A tyrosine on a loop, just beyond a short helix, is the landmark of this site on the replication initiation protein of Acinetobacter baumannii. The starting design, a 93-residue minibinder, laid its first helix across the short helix and nearby strands, and its second against the tyrosine's loop. Every structure and binding effect described here was predicted by computation, and none was measured.

Target sequence: MINRLYENLPKKPYCTSDFFGLKIRDKKQAIRHSHIQINHPNFKRYIVIDADYPGAATAWRYDFDDNIPVPNLIVVNPENTHCHFYYELEAPVSFTESSSKRAQEFYNSVSKKLTEVLKGDSKYVGLIAKNPAHEKWIVEVPR

Starting binder sequence: QSRYDFPGLTLRELAVYMLDVAYGVEKVEEKSIRSIRRLIRVVENLIIQAEEAIKKAKSEEERRELEEILRRLEEYRSILRAWLRLKEAAAGQ

Predicted complex (target, then binder):
Amino acid sequence: MINRLYENLPKKPYCTSDFFGLKIRDKKQAIRHSHIQINHPNFKRYIVIDADYPGAATAWRYDFDDNIPVPNLIVVNPENTHCHFYYELEAPVSFTESSSKRAQEFYNSVSKKLTEVLKGDSKYVGLIAKNPAHEKWIVEVPR
Amino acid sequence: QSRYDFPGLTLRELAVYMLDVAYGVEKVEEKSIRSIRRLIRVVENLIIQAEEAIKKAKSEEERRELEEILRRLEEYRSILRAWLRLKEAAAGQ
Repeated sequence: MINRLYENLPKKPYCTSDFFGLKIRDKKQAIRHSHIQINHPNFKRYIVIDADYPGAATAWRYDFDDNIPVPNLIVVNPENTHCHFYYELEAPVSFTESSSKRAQEFYNSVSKKLTEVLKGDSKYVGLIAKNPAHEKWIVEVPR
Repeated sequence: QSRYDFPGLTLRELAVYMLDVAYGVEKVEEKSIRSIRRLIRVVENLIIQAEEAIKKAKSEEERRELEEILRRLEEYRSILRAWLRLKEAAAGQ
């Protein structure tokens, strides 16, 4: 999972460890930061949900609708138990000018629905996410 | 099944998941019978992982920390079971 995520990163992702400014680095250097641009801007393979409430990392197992898809990856902040849920698509969705608007609308629709059911932050834009390769996080691969 | 299962967990991971489920236990009075039954399953699986981690502990200090985590998880299980029985009785079960 994490090796595939690294291969799918942009060549020069945005990254940061302190939120005072975004950096652009090649992905070998960018992977060392706590937050990183996960999706290529033109080919999105991941939906990331920002669950910024205590107990989020286990609540999806017991406290919500049975129909919630199992996340591919959960990246947990050990200090407060907030987390990012990662969902990996079987094929990337193209966001180029020549790309299907139907596929883009589907991607956005699924992202919005997952945010609603996981009680995620509706203002989360998804440019950068908790980097699952960074040692500060607790990382779970449920499937 | 995979929803409630955990892989082998380290001391650090168990500590974080213990903290995480504690937030759920804190809100138990507000939860449905179904949510409480499921939370008990999560806690029971964390107990299994804590017991397994104790067997693999590399130091006396690590074992003591894991045993404390285990005691807390067992306490959460007891609290949840007590609330479940109370709610089942109120619902006429």

## Trial 1: D20S

Binder Asp20, in helix 1, sat at the start of the target's short helix. It hydrogen bonded to the backbone of Ala56, Ala57 and Thr58 and to the side chains of Thr58 and Thr81. Serine was predicted to boost binding, and D20S became the running best. Ser20 bonded to the target's Gly55 backbone and to Thr58, and still rested against Thr81. A small neutral hydroxyl may supply hydrogen bonds here without the cost of burying a charge.

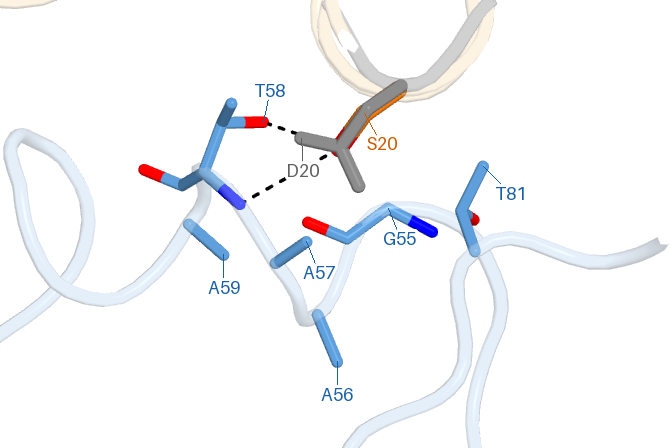
D20S beside target Gly55, Thr58 and Thr81, with the old side chain gray, the new one orange and target residues blue. These views use one predicted model apiece and draw its polar contacts as dashes; the discussion ignores those that don't recur across predictions.

## Trial 2: F6W

Phe6, in the binder's opening loop, lay against target Arg61. With tryptophan, predicted binding was unchanged, so phenylalanine stayed. The larger ring also reached target Thr58, but one ring against the arginine was apparently enough.

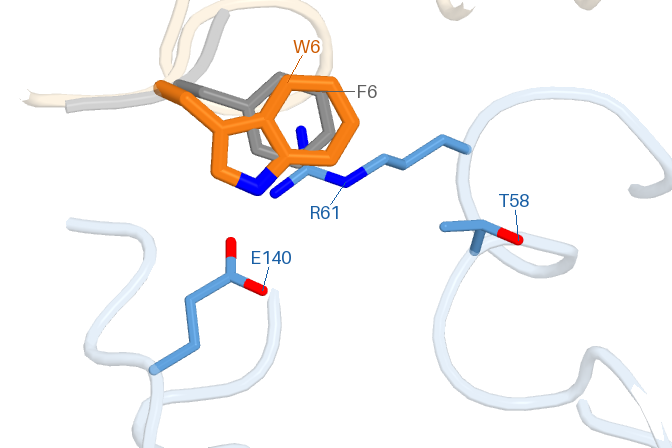
F6W with target Thr58, Arg61 and Glu140.

## Trial 3: Y23K

Binder Tyr23, in helix 1, covered target Pro54 and Gly55. The lysine variant scored level with the running best and was not kept. Lys23 touched both residues, perhaps with its methylene chain standing in for the ring, while binder Leu19 lost contact with target Thr81.

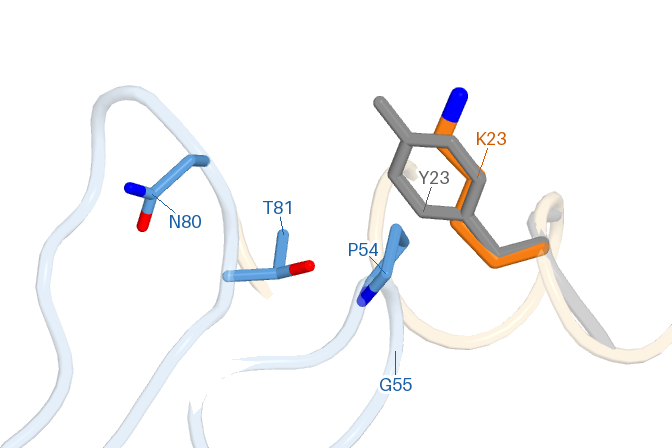
Y23K near target Pro54, Gly55 and Thr81.

## Trial 4: S20P

The binder's Ser20, hydrogen bonded to target Gly55 and Thr58, was replaced by proline. This was predicted to diminish binding severely and was discarded. No reliable bound arrangement emerged. Proline has neither a hydroxyl nor a backbone NH, so it probably removed the bonds to the target and distorted helix 1 as well.

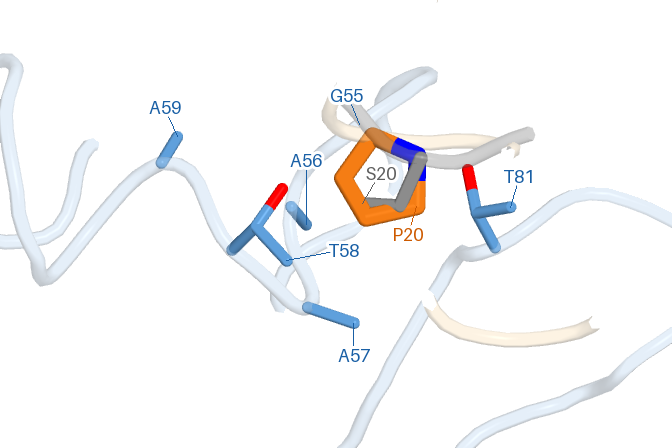
S20P laid onto the earlier design's pose, with target Gly55, Thr58 and Thr81.

## Trial 5: F6Y

Tyrosine added a hydroxyl to binder Phe6, the ring next to target Arg61. Predicted binding held steady, and the mutation was left behind. Tyr6 hydrogen bonded to Arg61 and reached target Glu140, while binder Arg3 stopped packing against target Trp60. As with tryptophan, extra contacts from this ring brought no net gain.

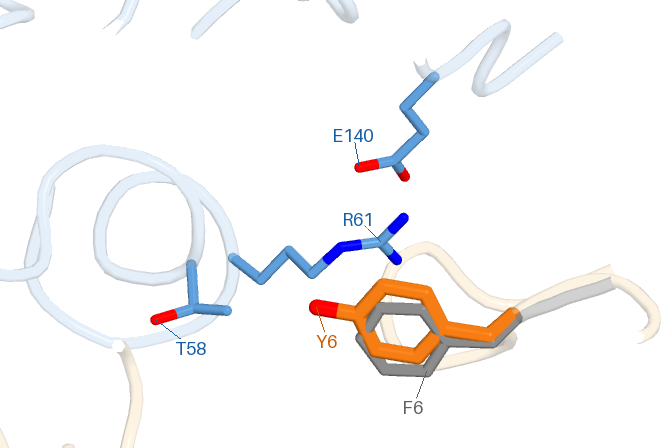
F6Y with target Thr58, Arg61 and Glu140.

## Trial 6: W83E

Trp83, in the binder's helix 3, had no consistent contact with the target. With glutamate there, the design was predicted to bind better, and W83E joined D20S in the running best. Glu83 made no lasting contact either, so the interface does not explain the gain. An effect on the binder's own fold or surface charge is possible.

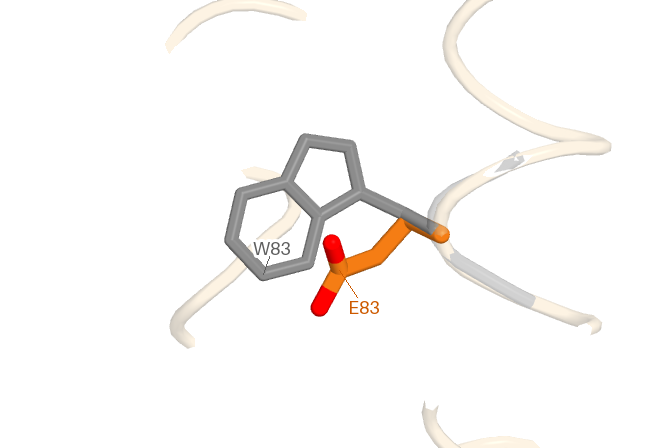
W83E, with no target residue close enough to be drawn.

## Trial 7: L19K

Binder Leu19, in helix 1, leaned on target Thr81. Lysine made no appreciable difference to predicted binding and was not adopted. Lys19 kept the same contact, likely through its aliphatic stem, leaving the charge free to face water.

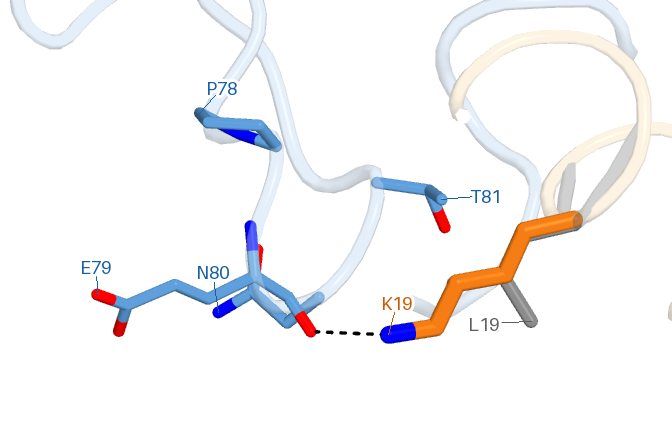
L19K beside target Pro78, Glu79, Asn80 and Thr81.

## Trial 8: G24A

Gly24, in the binder's helix 1, only grazed target Tyr62. Predicted binding was improved by alanine, and G24A was carried forward with D20S and W83E. The new methyl group packed against Tyr62, and binder Val42 regained contact with that ring. Filling a small gap probably helped, and alanine also tends to stabilize a helix relative to glycine.

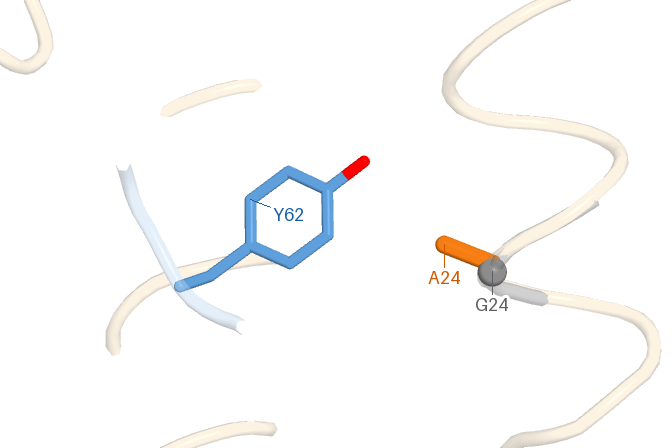
G24A next to target Tyr62.

## Trial 9: Y23L

Leucine replaced binder Tyr23, which now touched target Thr81 as well as Pro54 and Gly55. The variant scored far below the running best, so tyrosine remained. Leu23 kept Pro54 and Gly55 but did not reach Thr81. That loss is an incomplete explanation, since lysine had been tolerated without touching Thr81, albeit in an earlier design. The position may prefer a long side chain with a polar tip to a shorter, branched hydrocarbon.

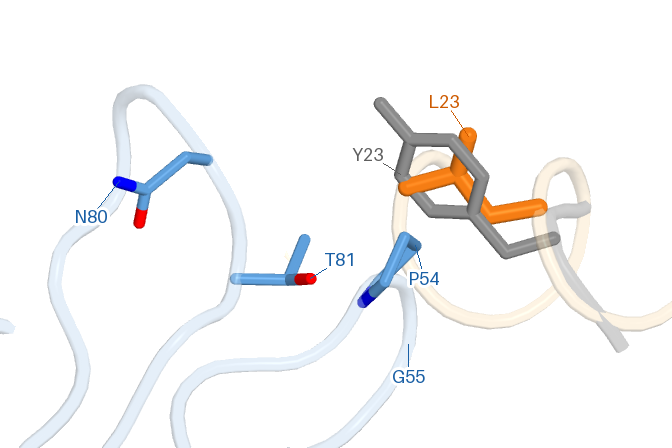
Y23L near target Pro54, Gly55 and Thr81.

## Trial 10: S35A

Binder Ser35, in helix 2, hydrogen bonded to the backbone of target Tyr62. Alanine left predicted binding about where it was and was not retained. Ala35 merely brushed Tyr62, which suggests that the hydrogen bond contributed little.

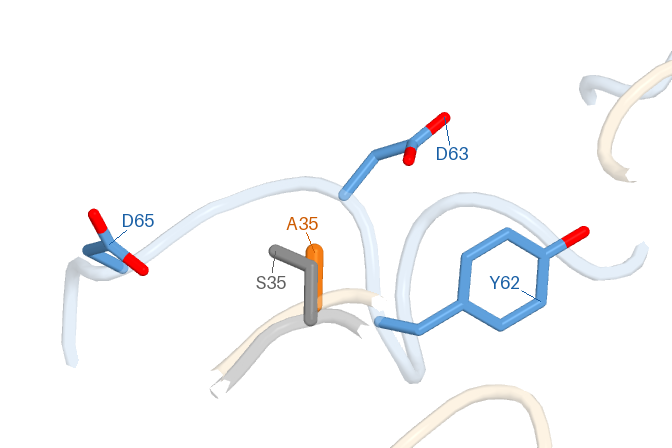
S35A with target Tyr62, Asp63 and Asp65.

## Trial 11: S20D

This mutation restored the binder's original aspartate in place of Ser20, the partner of target Gly55, Thr58 and Thr81. The design was predicted to bind much worse, and serine was kept. Asp20 rebuilt its hydrogen bond network, but binder Ala24 and Val42 both came away from target Tyr62, and binder Tyr23 from target Gly55. The larger, charged side chain seemed to gain its bonds at the expense of packing nearby.

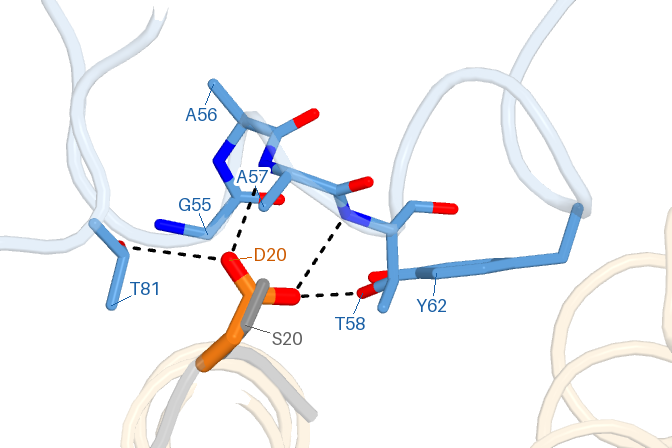
S20D with target Gly55, Ala56, Ala57, Thr58, Tyr62 and Thr81.

## Trial 12: S35K

Lysine was tried at binder Ser35, where the hydroxyl bonded to the target's Tyr62 backbone. Predicted binding was sharply reduced, and the mutation was dropped. Lys35 formed a salt bridge with target Asp63, but binder Lys31 lost its own bridge to that residue. The binder's Arg3 and Tyr4 also lost contacts with target Ile68 and Arg61, respectively. Because alanine was tolerated, the missing hydroxyl is an unlikely cause, and competition between the two lysines is more plausible.

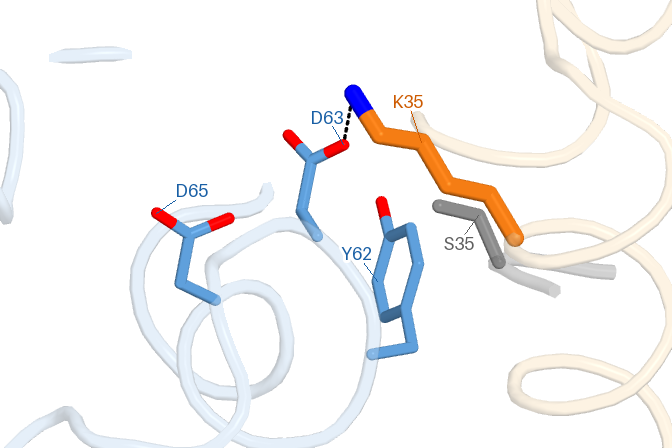
S35K with target Tyr62, Asp63 and Asp65.

## Trial 13: V42D

Binder Val42, in helix 2, nestled against target Arg61 and Tyr62. Aspartate was predicted to diminish binding greatly, so valine stayed. The complex could not be modelled with confidence. Although an arginine was close, a carboxylate probably could not replace nonpolar packing against the tyrosine ring, and it may also have weakened the helix.

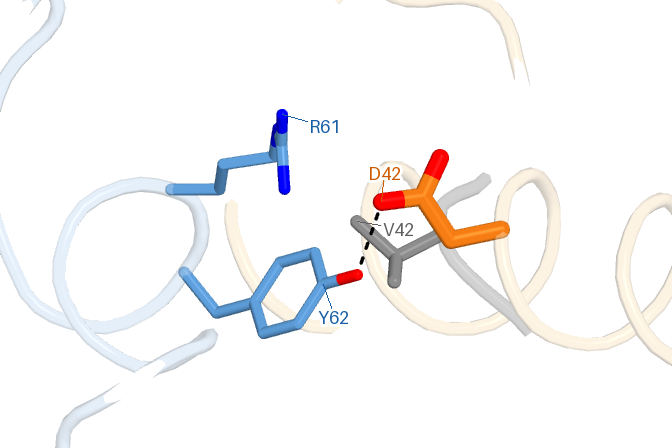
V42D beside target Arg61 and Tyr62.

## Trial 14: L19K

Lysine again replaced binder Leu19 against target Thr81, this time with G24A present. Predicted binding was once more unchanged, and leucine remained. Lys19 held the Thr81 contact just as before.

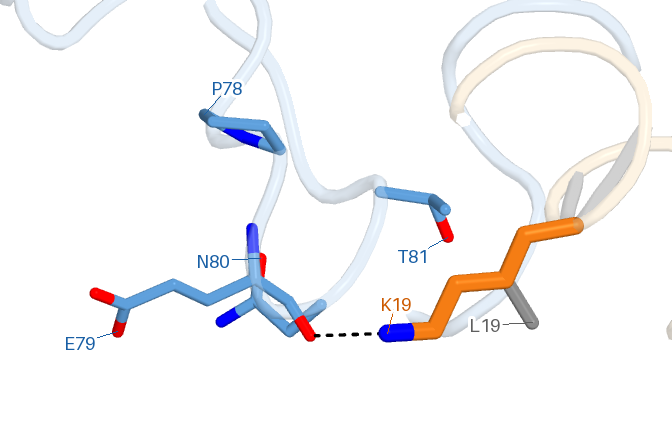
L19K beside target Pro78, Glu79, Asn80 and Thr81.

## Trial 15: L19D

Aspartate put a short acidic side chain in place of binder Leu19, next to target Thr81. It scored on a par with the running best and was set aside. Asp19 hardly reached Thr81. With either charge accepted and the contact dispensable, this position appeared to matter little.

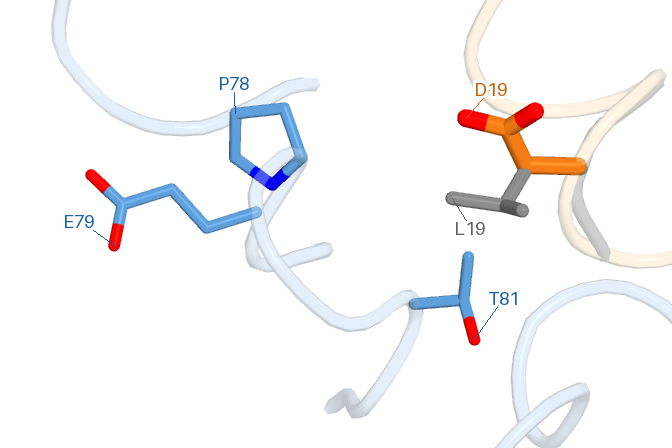
L19D near target Pro78, Glu79 and Thr81.

## Trial 16: R38K

Binder Arg38, in helix 2, lay along target Tyr62 and hydrogen bonded to the backbone of target Phe64. The lysine variant was predicted to bind about equally well, and the running best stood. Lys38 stayed against Tyr62 and traded the backbone bond for a salt bridge with target Asp66. Either long, basic side chain seemed able to cover the ring and find a polar partner.

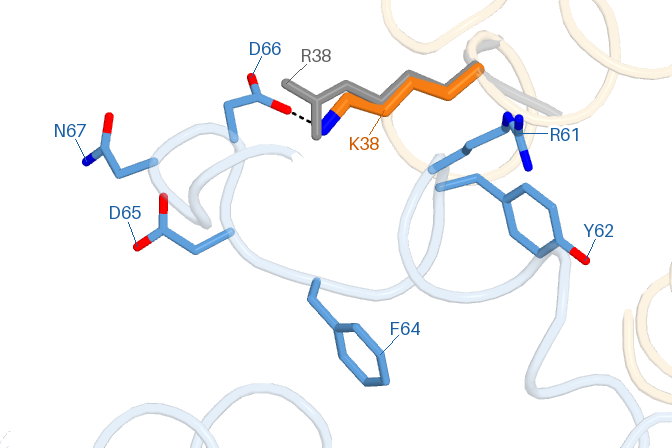
R38K with target Tyr62, Phe64 and Asp66.

## Trial 17: S35M

Methionine took the place of binder Ser35 and its bond to the target's Tyr62 backbone. Predicted binding did not shift appreciably, and serine was retained. Met35 packed against target Tyr62 and Asp63, and binder Tyr4 gained a bond to the target's Arg61 backbone. Room for this long neutral side chain suggests that lysine's problem here was charge more than size.

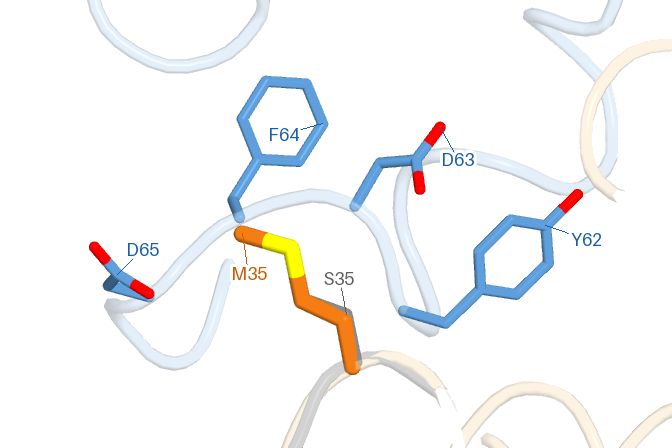
S35M with target Tyr62, Asp63, Phe64 and Asp65.

## The best design

The best design overall combined D20S, G24A and W83E. It was predicted to bind far better than the starting design, with a confidently modelled interface.

Final binder sequence: QSRYDFPGLTLRELAVYMLSVAYAVEKVEEKSIRSIRRLIRVVENLIIQAEEAIKKAKSEEERRELEEILRRLEEYRSILRAELRLKEAAAGQ

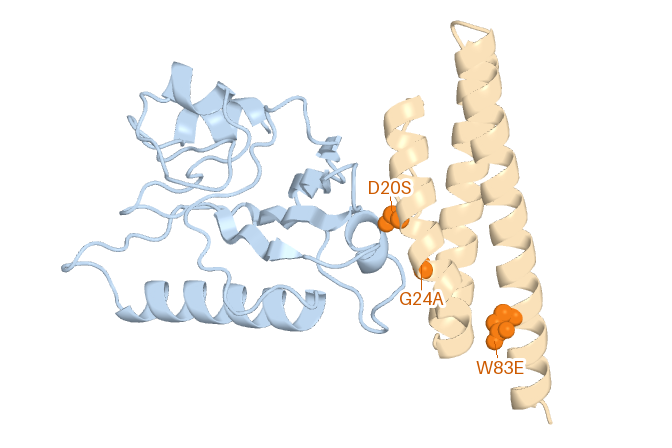
The final complex, with the target pale blue, the binder pale orange and the side chains that differ from the start as orange spheres.

## What this target wants

The predictions favor close packing around target Tyr62, with alanine at binder position 24, a nonpolar residue such as valine at 42, and arginine or lysine at 38. At the start of the target's short helix, they favor a small neutral hydrogen bonder, serine, at binder position 20. Over target Pro54 and Gly55, position 23 accepted tyrosine or lysine, both long with polar tips.

Other binder positions were more forgiving. Each aromatic tried at 6 served against target Arg61, position 19 took either charge, and 35 accepted small or long neutral residues. Away from the interface, glutamate was favored over tryptophan at 83. The binder's Arg12, Glu13, Val16 and Tyr17 also contacted the target around Ile138 and Glu140, but their preferences went untested.

The predictions argue against aspartate or proline at binder position 20, leucine at 23, lysine at 35 and aspartate at 42. They also caution against adding a hydrogen bond or salt bridge that displaces neighboring contacts.